# Charge and Grease at the Binding Site of a Clostridial eL8-Family Domain

## The site and the starting contacts

The target was a ribosomal protein eL8/eL30/eS12/Gadd45 domain-containing protein from Clostridia, a family in which many members bind RNA. Its chosen site posed a mixed chemical problem. Lysines K55, K56 and K104 lay close to the acids E63, D68, D73 and D110, while F48, A52, L59, I70 and I107 offered greasy surface between them. A binder therefore had to match charges of both signs and still cover the hydrophobic patches.

Target sequence: MEIKNNTRLYGMLGFAMRAGRVIIGTEIVCSSMSRRGKDSPKLVLVSFTASAGTKKKVLTKSEFYHIDCIVIDIDSGELGRLLGKTYAPTVIAITDERFADEIKRAIGSDNQGGDQ

The binder was an antibody Fv. Its residues carry the prefix H: (heavy chain) or L: (light chain), target residues carry none, and numbering is sequential along each chain.

Starting binder sequence: VH: EVQLQQSGPELVKPGASVKISCKASGYTFTDGKINWVKQSPEKSLEWIGEMDPKTGKTTYNQNFKAKATLTVDQSSSTAYMQLKSLTSEDSAVYYCARVDKKYIYNNNGAMDVWGTGTTVTVSS VL: DIQMTQSPASLSASVGATVTITCRTSENIKQQLAWYQQRQGKSPQLLVYAADVLADGVPSRFSGSGSGTQYSLKINSLQSEDVARYYCQHYRRKPYTFGGGTQLEIK

The two are predicted to dock like this:
Amino acid sequence: MEIKNNTRLYGMLGFAMRAGRVIIGTEIVCSSMSRRGKDSPKLVLVSFTASAGTKKKVLTKSEFYHIDCIVIDIDSGELGRLLGKTYAPTVIAITDERFADEIKRAIGSDNQGGDQ
Amino acid sequence: EVQLQQSGPELVKPGASVKISCKASGYTFTDGKINWVKQSPEKSLEWIGEMDPKTGKTTYNQNFKAKATLTVDQSSSTAYMQLKSLTSEDSAVYYCARVDKKYIYNNNGAMDVWGTGTTVTVSS
Amino acid sequence: DIQMTQSPASLSASVGATVTITCRTSENIKQQLAWYQQRQGKSPQLLVYAADVLADGVPSRFSGSGSGTQYSLKINSLQSEDVARYYCQHYRRKPYTFGGGTQLEIK
């Protein structure tokens, strides 16, 4: 069911947040993309409710730095709730490669017929 | 410059098969998935299926599962679509199109590069 | 399958006008929508993806908008080179489906 895919993704996002491996905010994520090492972004996630300008900026910059970037079907309000925030962030980054891989798998294994 | 060059027009008889080629250049072939689209006057644009050239995995529109077979040759950076048991309803322009997967996109199915098109005409 | 209802089927407008093409979907596609331009005798070209992100090289007089089940392509300051057929396409899930198209003409 659709709920199973959302549950796995939400669980992995929660784990990444508790492990301190989530950068939150458009400007912070964008400025972090030039970093190397353990604190560098491995995966950027953009809420589908982000403005066109935010989506374009983040997608373009991620492409320049060769960082995977996904526009996710989670609205910014729900994203804030998942991350324990009182505001609605539109952009986050995962700084741990294993969490990033599991999140990509959770997104890619759903109703797309195993599209990877 | 990214390009998808398709094979030339085909004039074929009912019942025959045709194999359309789609040669990619200007990017790493395995960094994009090749989609195929039928354009006809009656049904406009129809998605046929998608091929991931890295893994060989295909996904078909159910309406085309019995009609189309998608393959790739990684060494020549070429995708193929074979259409079999052709009827006049298969007369159309067929496109290949790239969906970029180099940077993982959730459900990315926007086709950012389209092939040159191959006209297939089925006549008695 | 997700049905895509595109309107109008054709339209005619003067150079300099603003036109809007709409695409309604049978279910929420969460902005997983692309717009294509196809000029006579040519292959389609991507104009917009993610509902409102302009593809590289597309003039800024084009813009996309919408959410949920309703989406629009807007062309400001219409030019003669914009004569083409326009299609919406969702990519929420497979199979991908297209709108029926809109033929734009200059009067």

In the starting model, CDR-H3 lay over I70, with H:D100 close to the like-charged E63. CDR-L2 met the lysines: L:D52 paired with K55 and L:D56 with K56. On the other side, L:K30 and L:R92 both reached D73. Structures and outcomes alike were computed; no binding was measured.

## The light-chain framework and CDR-L3

The first step combined L:Y49E/L:K94S. In the parent sequence, L:Y49 packed against L59, whereas L:K94 came only loosely near Q112 and D115. The pair was predicted to be neutral, and the parent sequence was kept. Neither new side chain held a steady target contact, and the pose shifted. The loss of an aromatic contact with L59 might have been expected to cost something, but the contacts do not show what offset it.

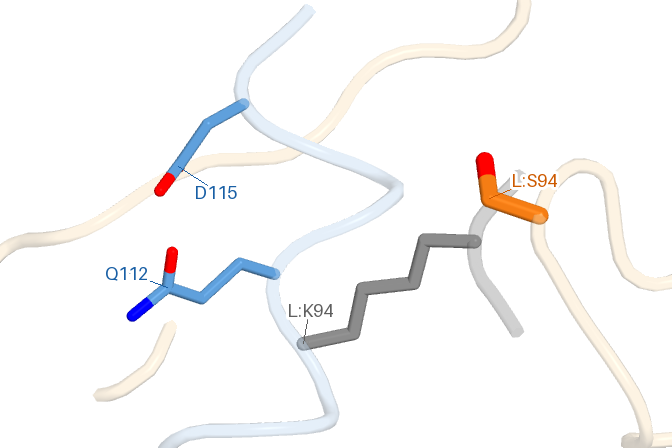
L:K94S, with the old side chain in gray, the new one in orange and target residues Q112 and D115 in blue. The close-ups each come from a single predicted structure, whose polar contacts are dashed; a bond that most other predictions lack is treated as absent in the text.

## CDR-H3 and the flanking light-chain loops

The next step joined H:Y105G/L:L54Y. H:Y105 made only slight contact with I70, while L:L54 hydrogen-bonded to K56 through its backbone. The calculation strongly disfavored the pair, so the parent sequence stood. The variant's placement was too uncertain for new contacts to be read. Glycine removes a whole aromatic side chain and tyrosine adds bulk in CDR-L2; either change may have contributed, and the step cannot separate them.

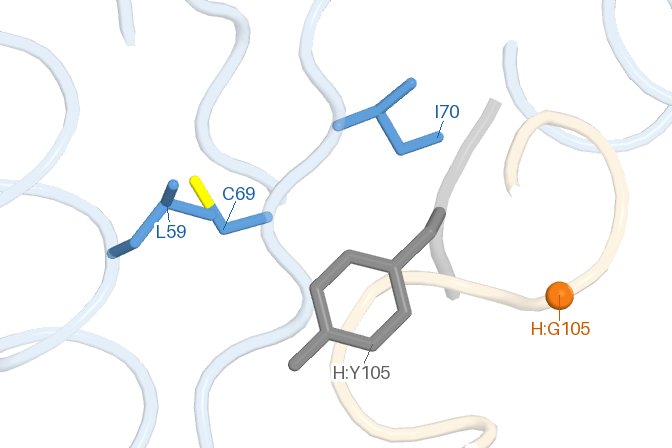
H:Y105G, laid onto the earlier design's pose, near target residues L59, C69 and I70.

A single mutation followed, L:K30M. The lysine packed on F48 and D73, and its side chain hydrogen-bonded to the backbone of D73. Methionine here was predicted to be strongly deleterious, and the parent sequence was retained. No reliable pose emerged, so the replacement contacts are unknown. The likely reason is the loss of positive charge beside an aspartate, since methionine keeps the length of the side chain but not its charge.

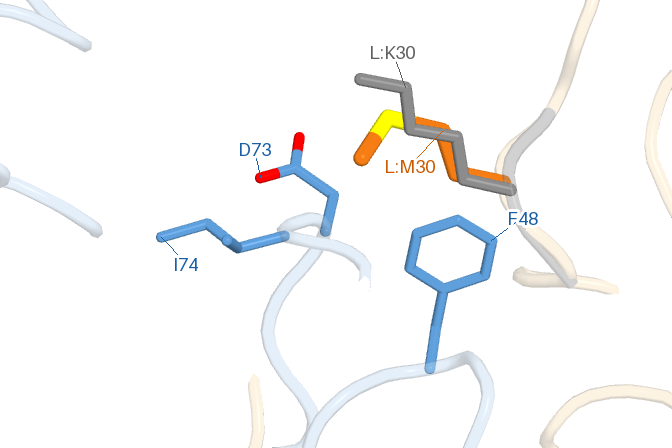
L:K30M, laid onto the earlier design's pose, near target residues F48, D73 and I74.

CDR-H3 changed again in H:Y105F/L:V53T. As before, H:Y105 touched I70 only lightly; L:V53 packed on K55 and K56. This pair, too, was disfavored by a wide margin and was not carried forward. With the modelled placement unsettled, its contacts could not be interpreted. Phenylalanine removes only a hydroxyl and threonine makes a similarly sized side chain more polar, so the contacts do not explain so large a predicted loss.

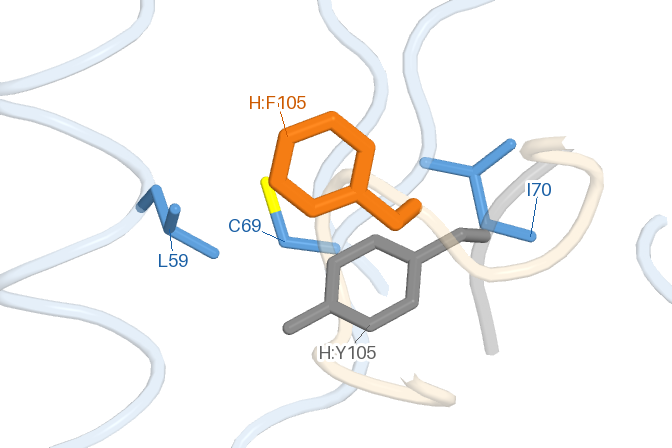
H:Y105F near target residues L59, C69 and I70.

The same tyrosine was replaced once more in H:Y105R/L:R92V. Besides the light touch of H:Y105 on I70, the parent sequence had a salt bridge between L:R92 and D73. The outcome was predicted to be strongly deleterious, leaving the parent sequence in place. Again the model gave no dependable position for the new side chains. Valine cannot pair with D73, which offers one plausible reason, although the arginine at H:105 changed at the same time.

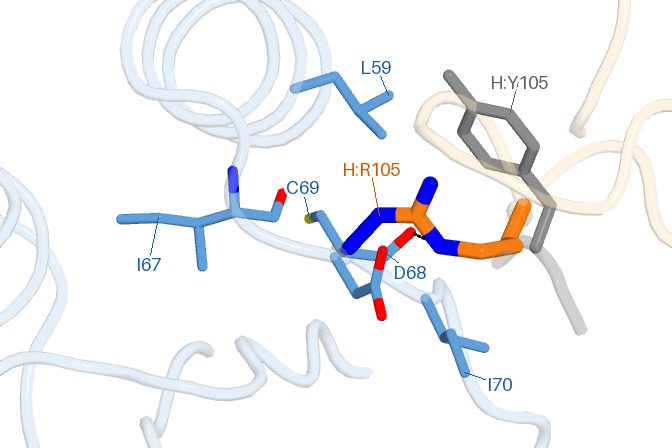
H:Y105R near target residues L59, I67, D68, C69 and I70.

## CDR-H3 over E63 and I70, with its light-chain neighbors

Two CDR-H3 positions changed together in H:D100N/H:N106I. H:D100 sat close to E63, a like charge, while H:N106 packed on I70 and used its side chain to hydrogen-bond to the backbone of V71. The calculation favored this pair, which became the new parent sequence. H:N100 had no steady target contact and H:I106 still packed on I70, now without the bond to V71. The pose shifted: the backbones of H:Y105 and C69 became hydrogen-bonded, while L:D56 moved close to E63. Relief of repulsion at E63 and a greasier match to I70 are both plausible reasons, but their shares are unknown.

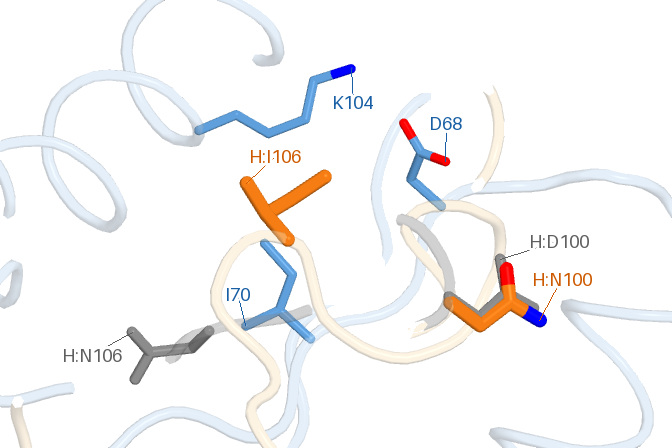
H:D100N/H:N106I, with the old binder laid onto the new pose, near target residues D68, I70 and K104.

In CDR-L3, the next mutation was L:Y96F, at a position with no steady contact to the target. It was predicted to be neutral, and the parent sequence did not change. Phenylalanine made no steady contact either. Losing one hydroxyl away from the target would be expected to matter little.

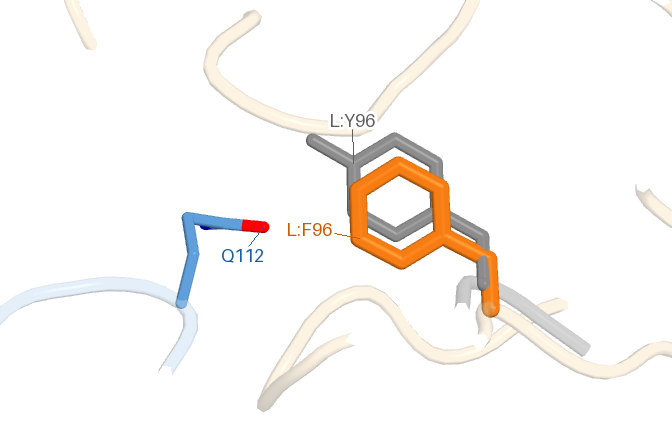
L:Y96F near target residue Q112.

The framework tyrosine returned in H:N107S/L:Y49H. In the shifted pose of the parent sequence, H:N107 lightly touched N111 and Q112, and L:Y49 packed on L59. The two mutations were predicted to be deleterious and were set aside. H:S107 lost steady contact, L:H49 only grazed L59, and the pose moved. Weaker hydrophobic cover of L59 by the more polar histidine may have contributed, but the serine cannot be excluded as a cause.

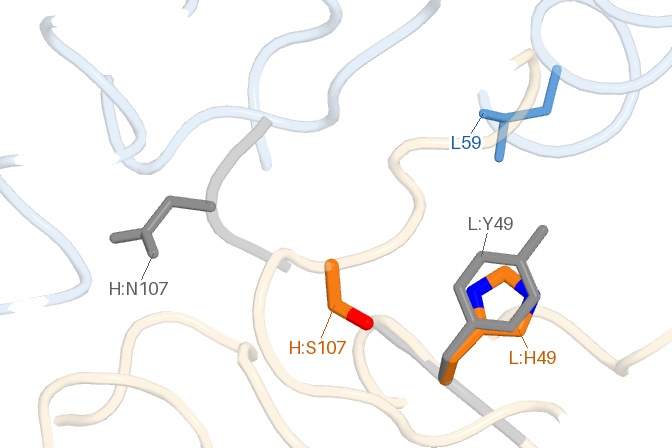
H:N107S/L:Y49H, with the old binder laid onto the new pose, near target residue L59.

Next came H:K102L/L:Y91M. H:K102 reached D68 only marginally, and L:Y91 had no steady target contact. The pair was heavily disfavored by the calculation, and the parent sequence remained. Its pose was too uncertain to yield contacts. Leucine removes a positive charge near D68, a possible reason, yet so slight a contact hardly accounts for the size of the loss.

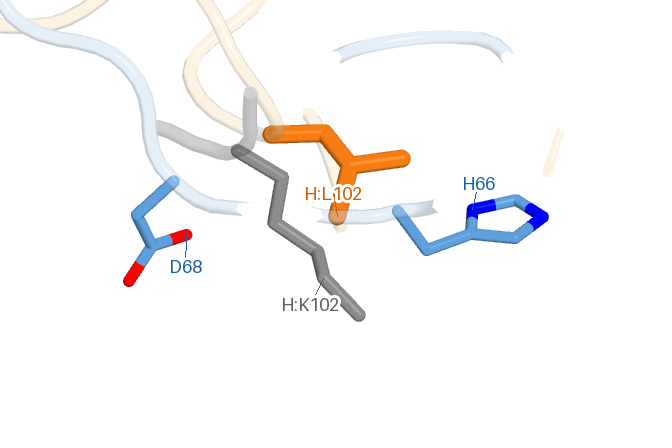
H:K102L near target residues H66 and D68.

## CDR-L2 at K56 and CDR-L3 at D73

At the CDR-L2 position facing K56, L:L54D was tried alone. The leucine's contact was a hydrogen bond from its backbone to K56. The mutation was predicted to be neutral, so the parent sequence was unchanged. L:D54 kept that bond, although the backbone bond between H:Y105 and C69 disappeared. Because the contact at L:54 runs through the backbone, the side chain may have had little influence on it.

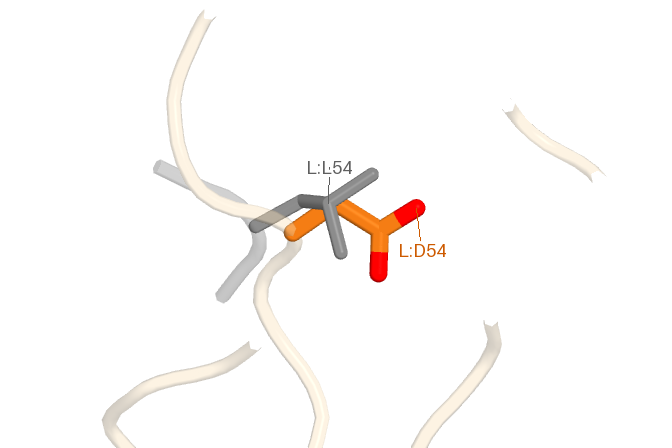
L:L54D, with no target residue close enough to be drawn.

Glutamate entered the same position in L:L54E/L:R92Y. L:L54 again offered its backbone bond to K56, while L:R92 packed on D73 and formed a salt bridge with it. This combination was predicted to be strongly deleterious and went no further. The new contacts could not be resolved with confidence. Tyrosine has no positive charge to offer D73, which may explain part of the loss, though L:L54E was not tested separately.

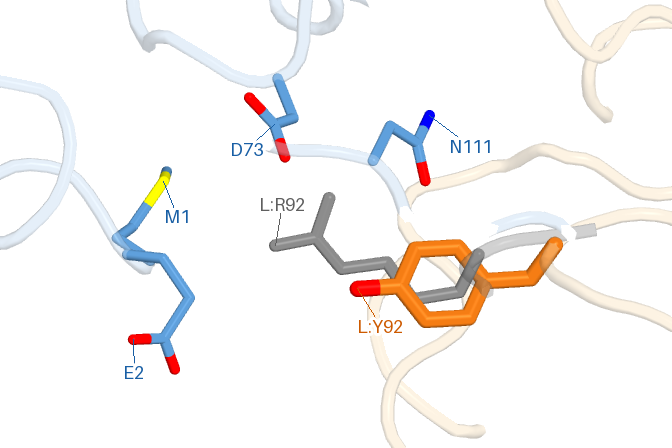
L:R92Y near target residues M1, E2, D73 and N111.

## The tip and base of CDR-H3

Position H:107 was then isolated in H:N107E, which replaced an asparagine that lightly touched N111 and Q112. The calculation disfavored the mutation, and the parent sequence was kept. H:E107 now packed on I107, and the pose shifted. H:K65 gained a side-chain hydrogen bond to the backbone of Q116, but H:Y103 lost its packing on H66 and L:Y49 its packing on L59. A charged group against a greasy isoleucine is a poor match, a likely part of the cost.

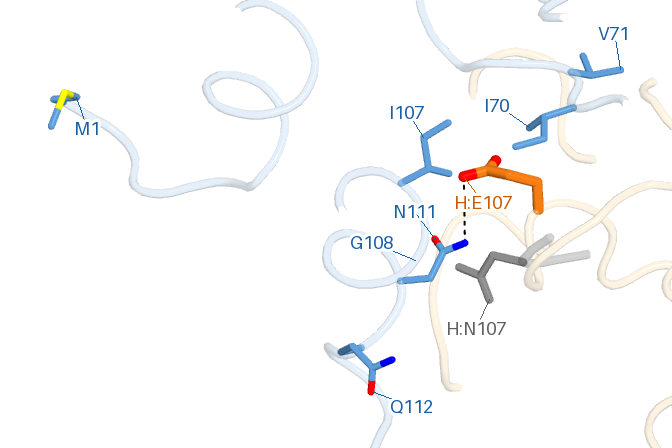
H:N107E near target residues M1, I70, V71, I107, G108, N111 and Q112.

At the base of the loop, H:V99I altered a residue that had no steady contact with the target. It was predicted to be beneficial and was carried into the parent sequence. Isoleucine made no steady contact either, and the backbone bond between H:Y105 and C69 was lost. The contacts therefore do not explain the gain; the slightly larger side chain may have supported the loop from within.

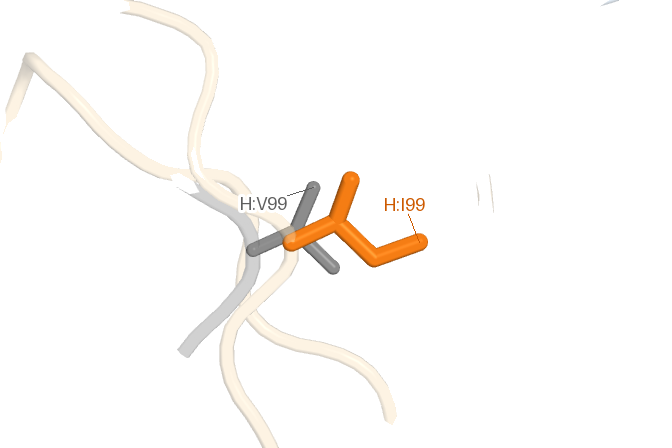
H:V99I, with no target residue close enough to be drawn.

The isoleucine acquired earlier was replaced in H:I106P/L:Y91D. H:I106 packed on I70, while L:Y91 had no steady target contact. Together the mutations were predicted to be deleterious, and the parent sequence stayed as it was. H:P106 packed on both I70 and I107; H:K57 gained a hydrogen bond to Q112, and H:Y105 packed on V71 and N111. The pose shifted, however, and H:Y103 lost H66. Proline's rigidity may have strained the loop, but the contribution of L:Y91D is unknown.

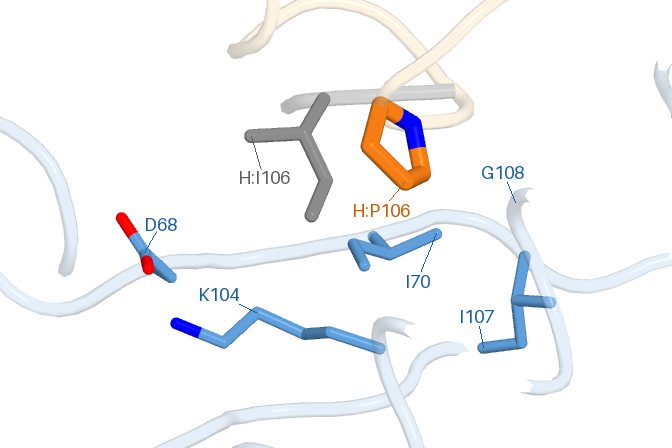
H:I106P near target residues D68, I70, K104, I107 and G108.

## CDR-L1 and CDR-L2 at F48 and K55

The light chain changed at two contact positions in L:Q31M/L:D52N. L:Q31 packed on F48; L:D52 packed on A52 and formed a salt bridge with K55. The pair was favored by the calculation and was carried forward. L:M31 still packed on F48, and L:N52 kept A52 while exchanging the salt bridge for a hydrogen bond to K55. A greasier partner for F48 is a plausible reason for the gain, although the two mutations were not separated.

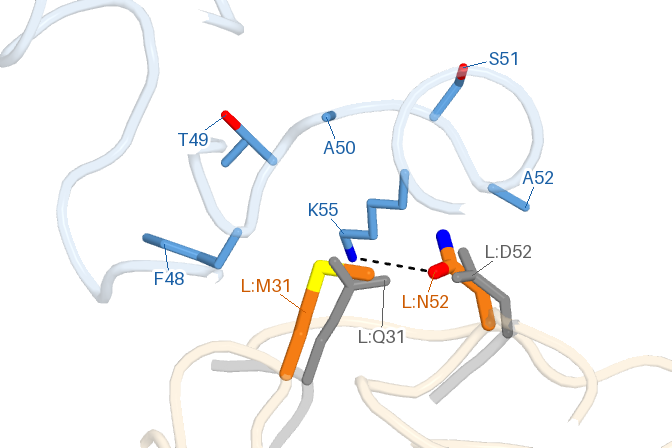
L:Q31M/L:D52N near target residues F48, T49, A50, S51, A52 and K55.

The overall best design thus carried H:V99I/H:D100N/H:N106I/L:Q31M/L:D52N. It was predicted to be far better than the starting binder, with moderate confidence in its modelled interface.

Final binder sequence: VH: EVQLQQSGPELVKPGASVKISCKASGYTFTDGKINWVKQSPEKSLEWIGEMDPKTGKTTYNQNFKAKATLTVDQSSSTAYMQLKSLTSEDSAVYYCARINKKYIYINNGAMDVWGTGTTVTVSS VL: DIQMTQSPASLSASVGATVTITCRTSENIKMQLAWYQQRQGKSPQLLVYAANVLADGVPSRFSGSGSGTQYSLKINSLQSEDVARYYCQHYRRKPYTFGGGTQLEIK

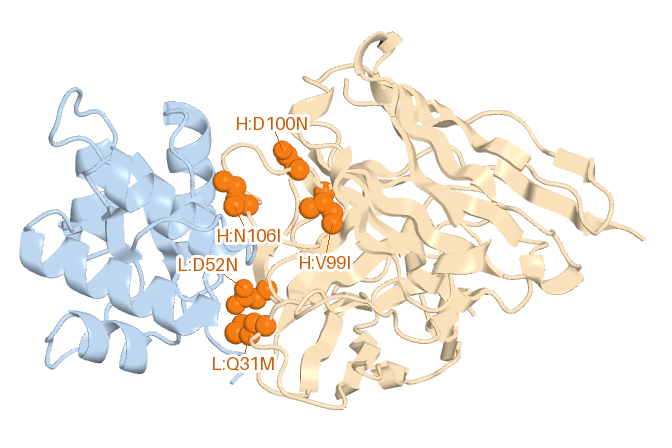
The whole final complex, with the target in pale blue, the binder in pale orange and the side chains that differ from the start as orange spheres.

## What this site wants from a binder

The predictions favor a positive charge from the light chain at D73. L:K30 has the clearest support, because its replacement by methionine was tested alone. L:R92 probably serves the same end, but both of its replacements came with other mutations. Beside F48, a hydrophobic side chain at L:31 appears suitable.

In CDR-L2, the lysines accept polar or acidic partners: L:N52 at K55 and L:D56 at K56 in the final model. L:54 tolerated aspartate, consistent with a contact made through the backbone, but larger replacements there remain unresolved. L:V53 is best kept, with the caution that its only replacement was paired.

For CDR-H3, the predictions favor a hydrophobic residue at H:106 over I70 and a neutral one at H:100 near E63, though these arrived together. Isoleucine at H:99 was favored without touching the target. H:Y105 is prudent to retain, since every pair that replaced it fared badly, yet none isolated it. At H:107, glutamate is best avoided. L:Y49 covers L59 in the final model, but the evidence for requiring it is mixed.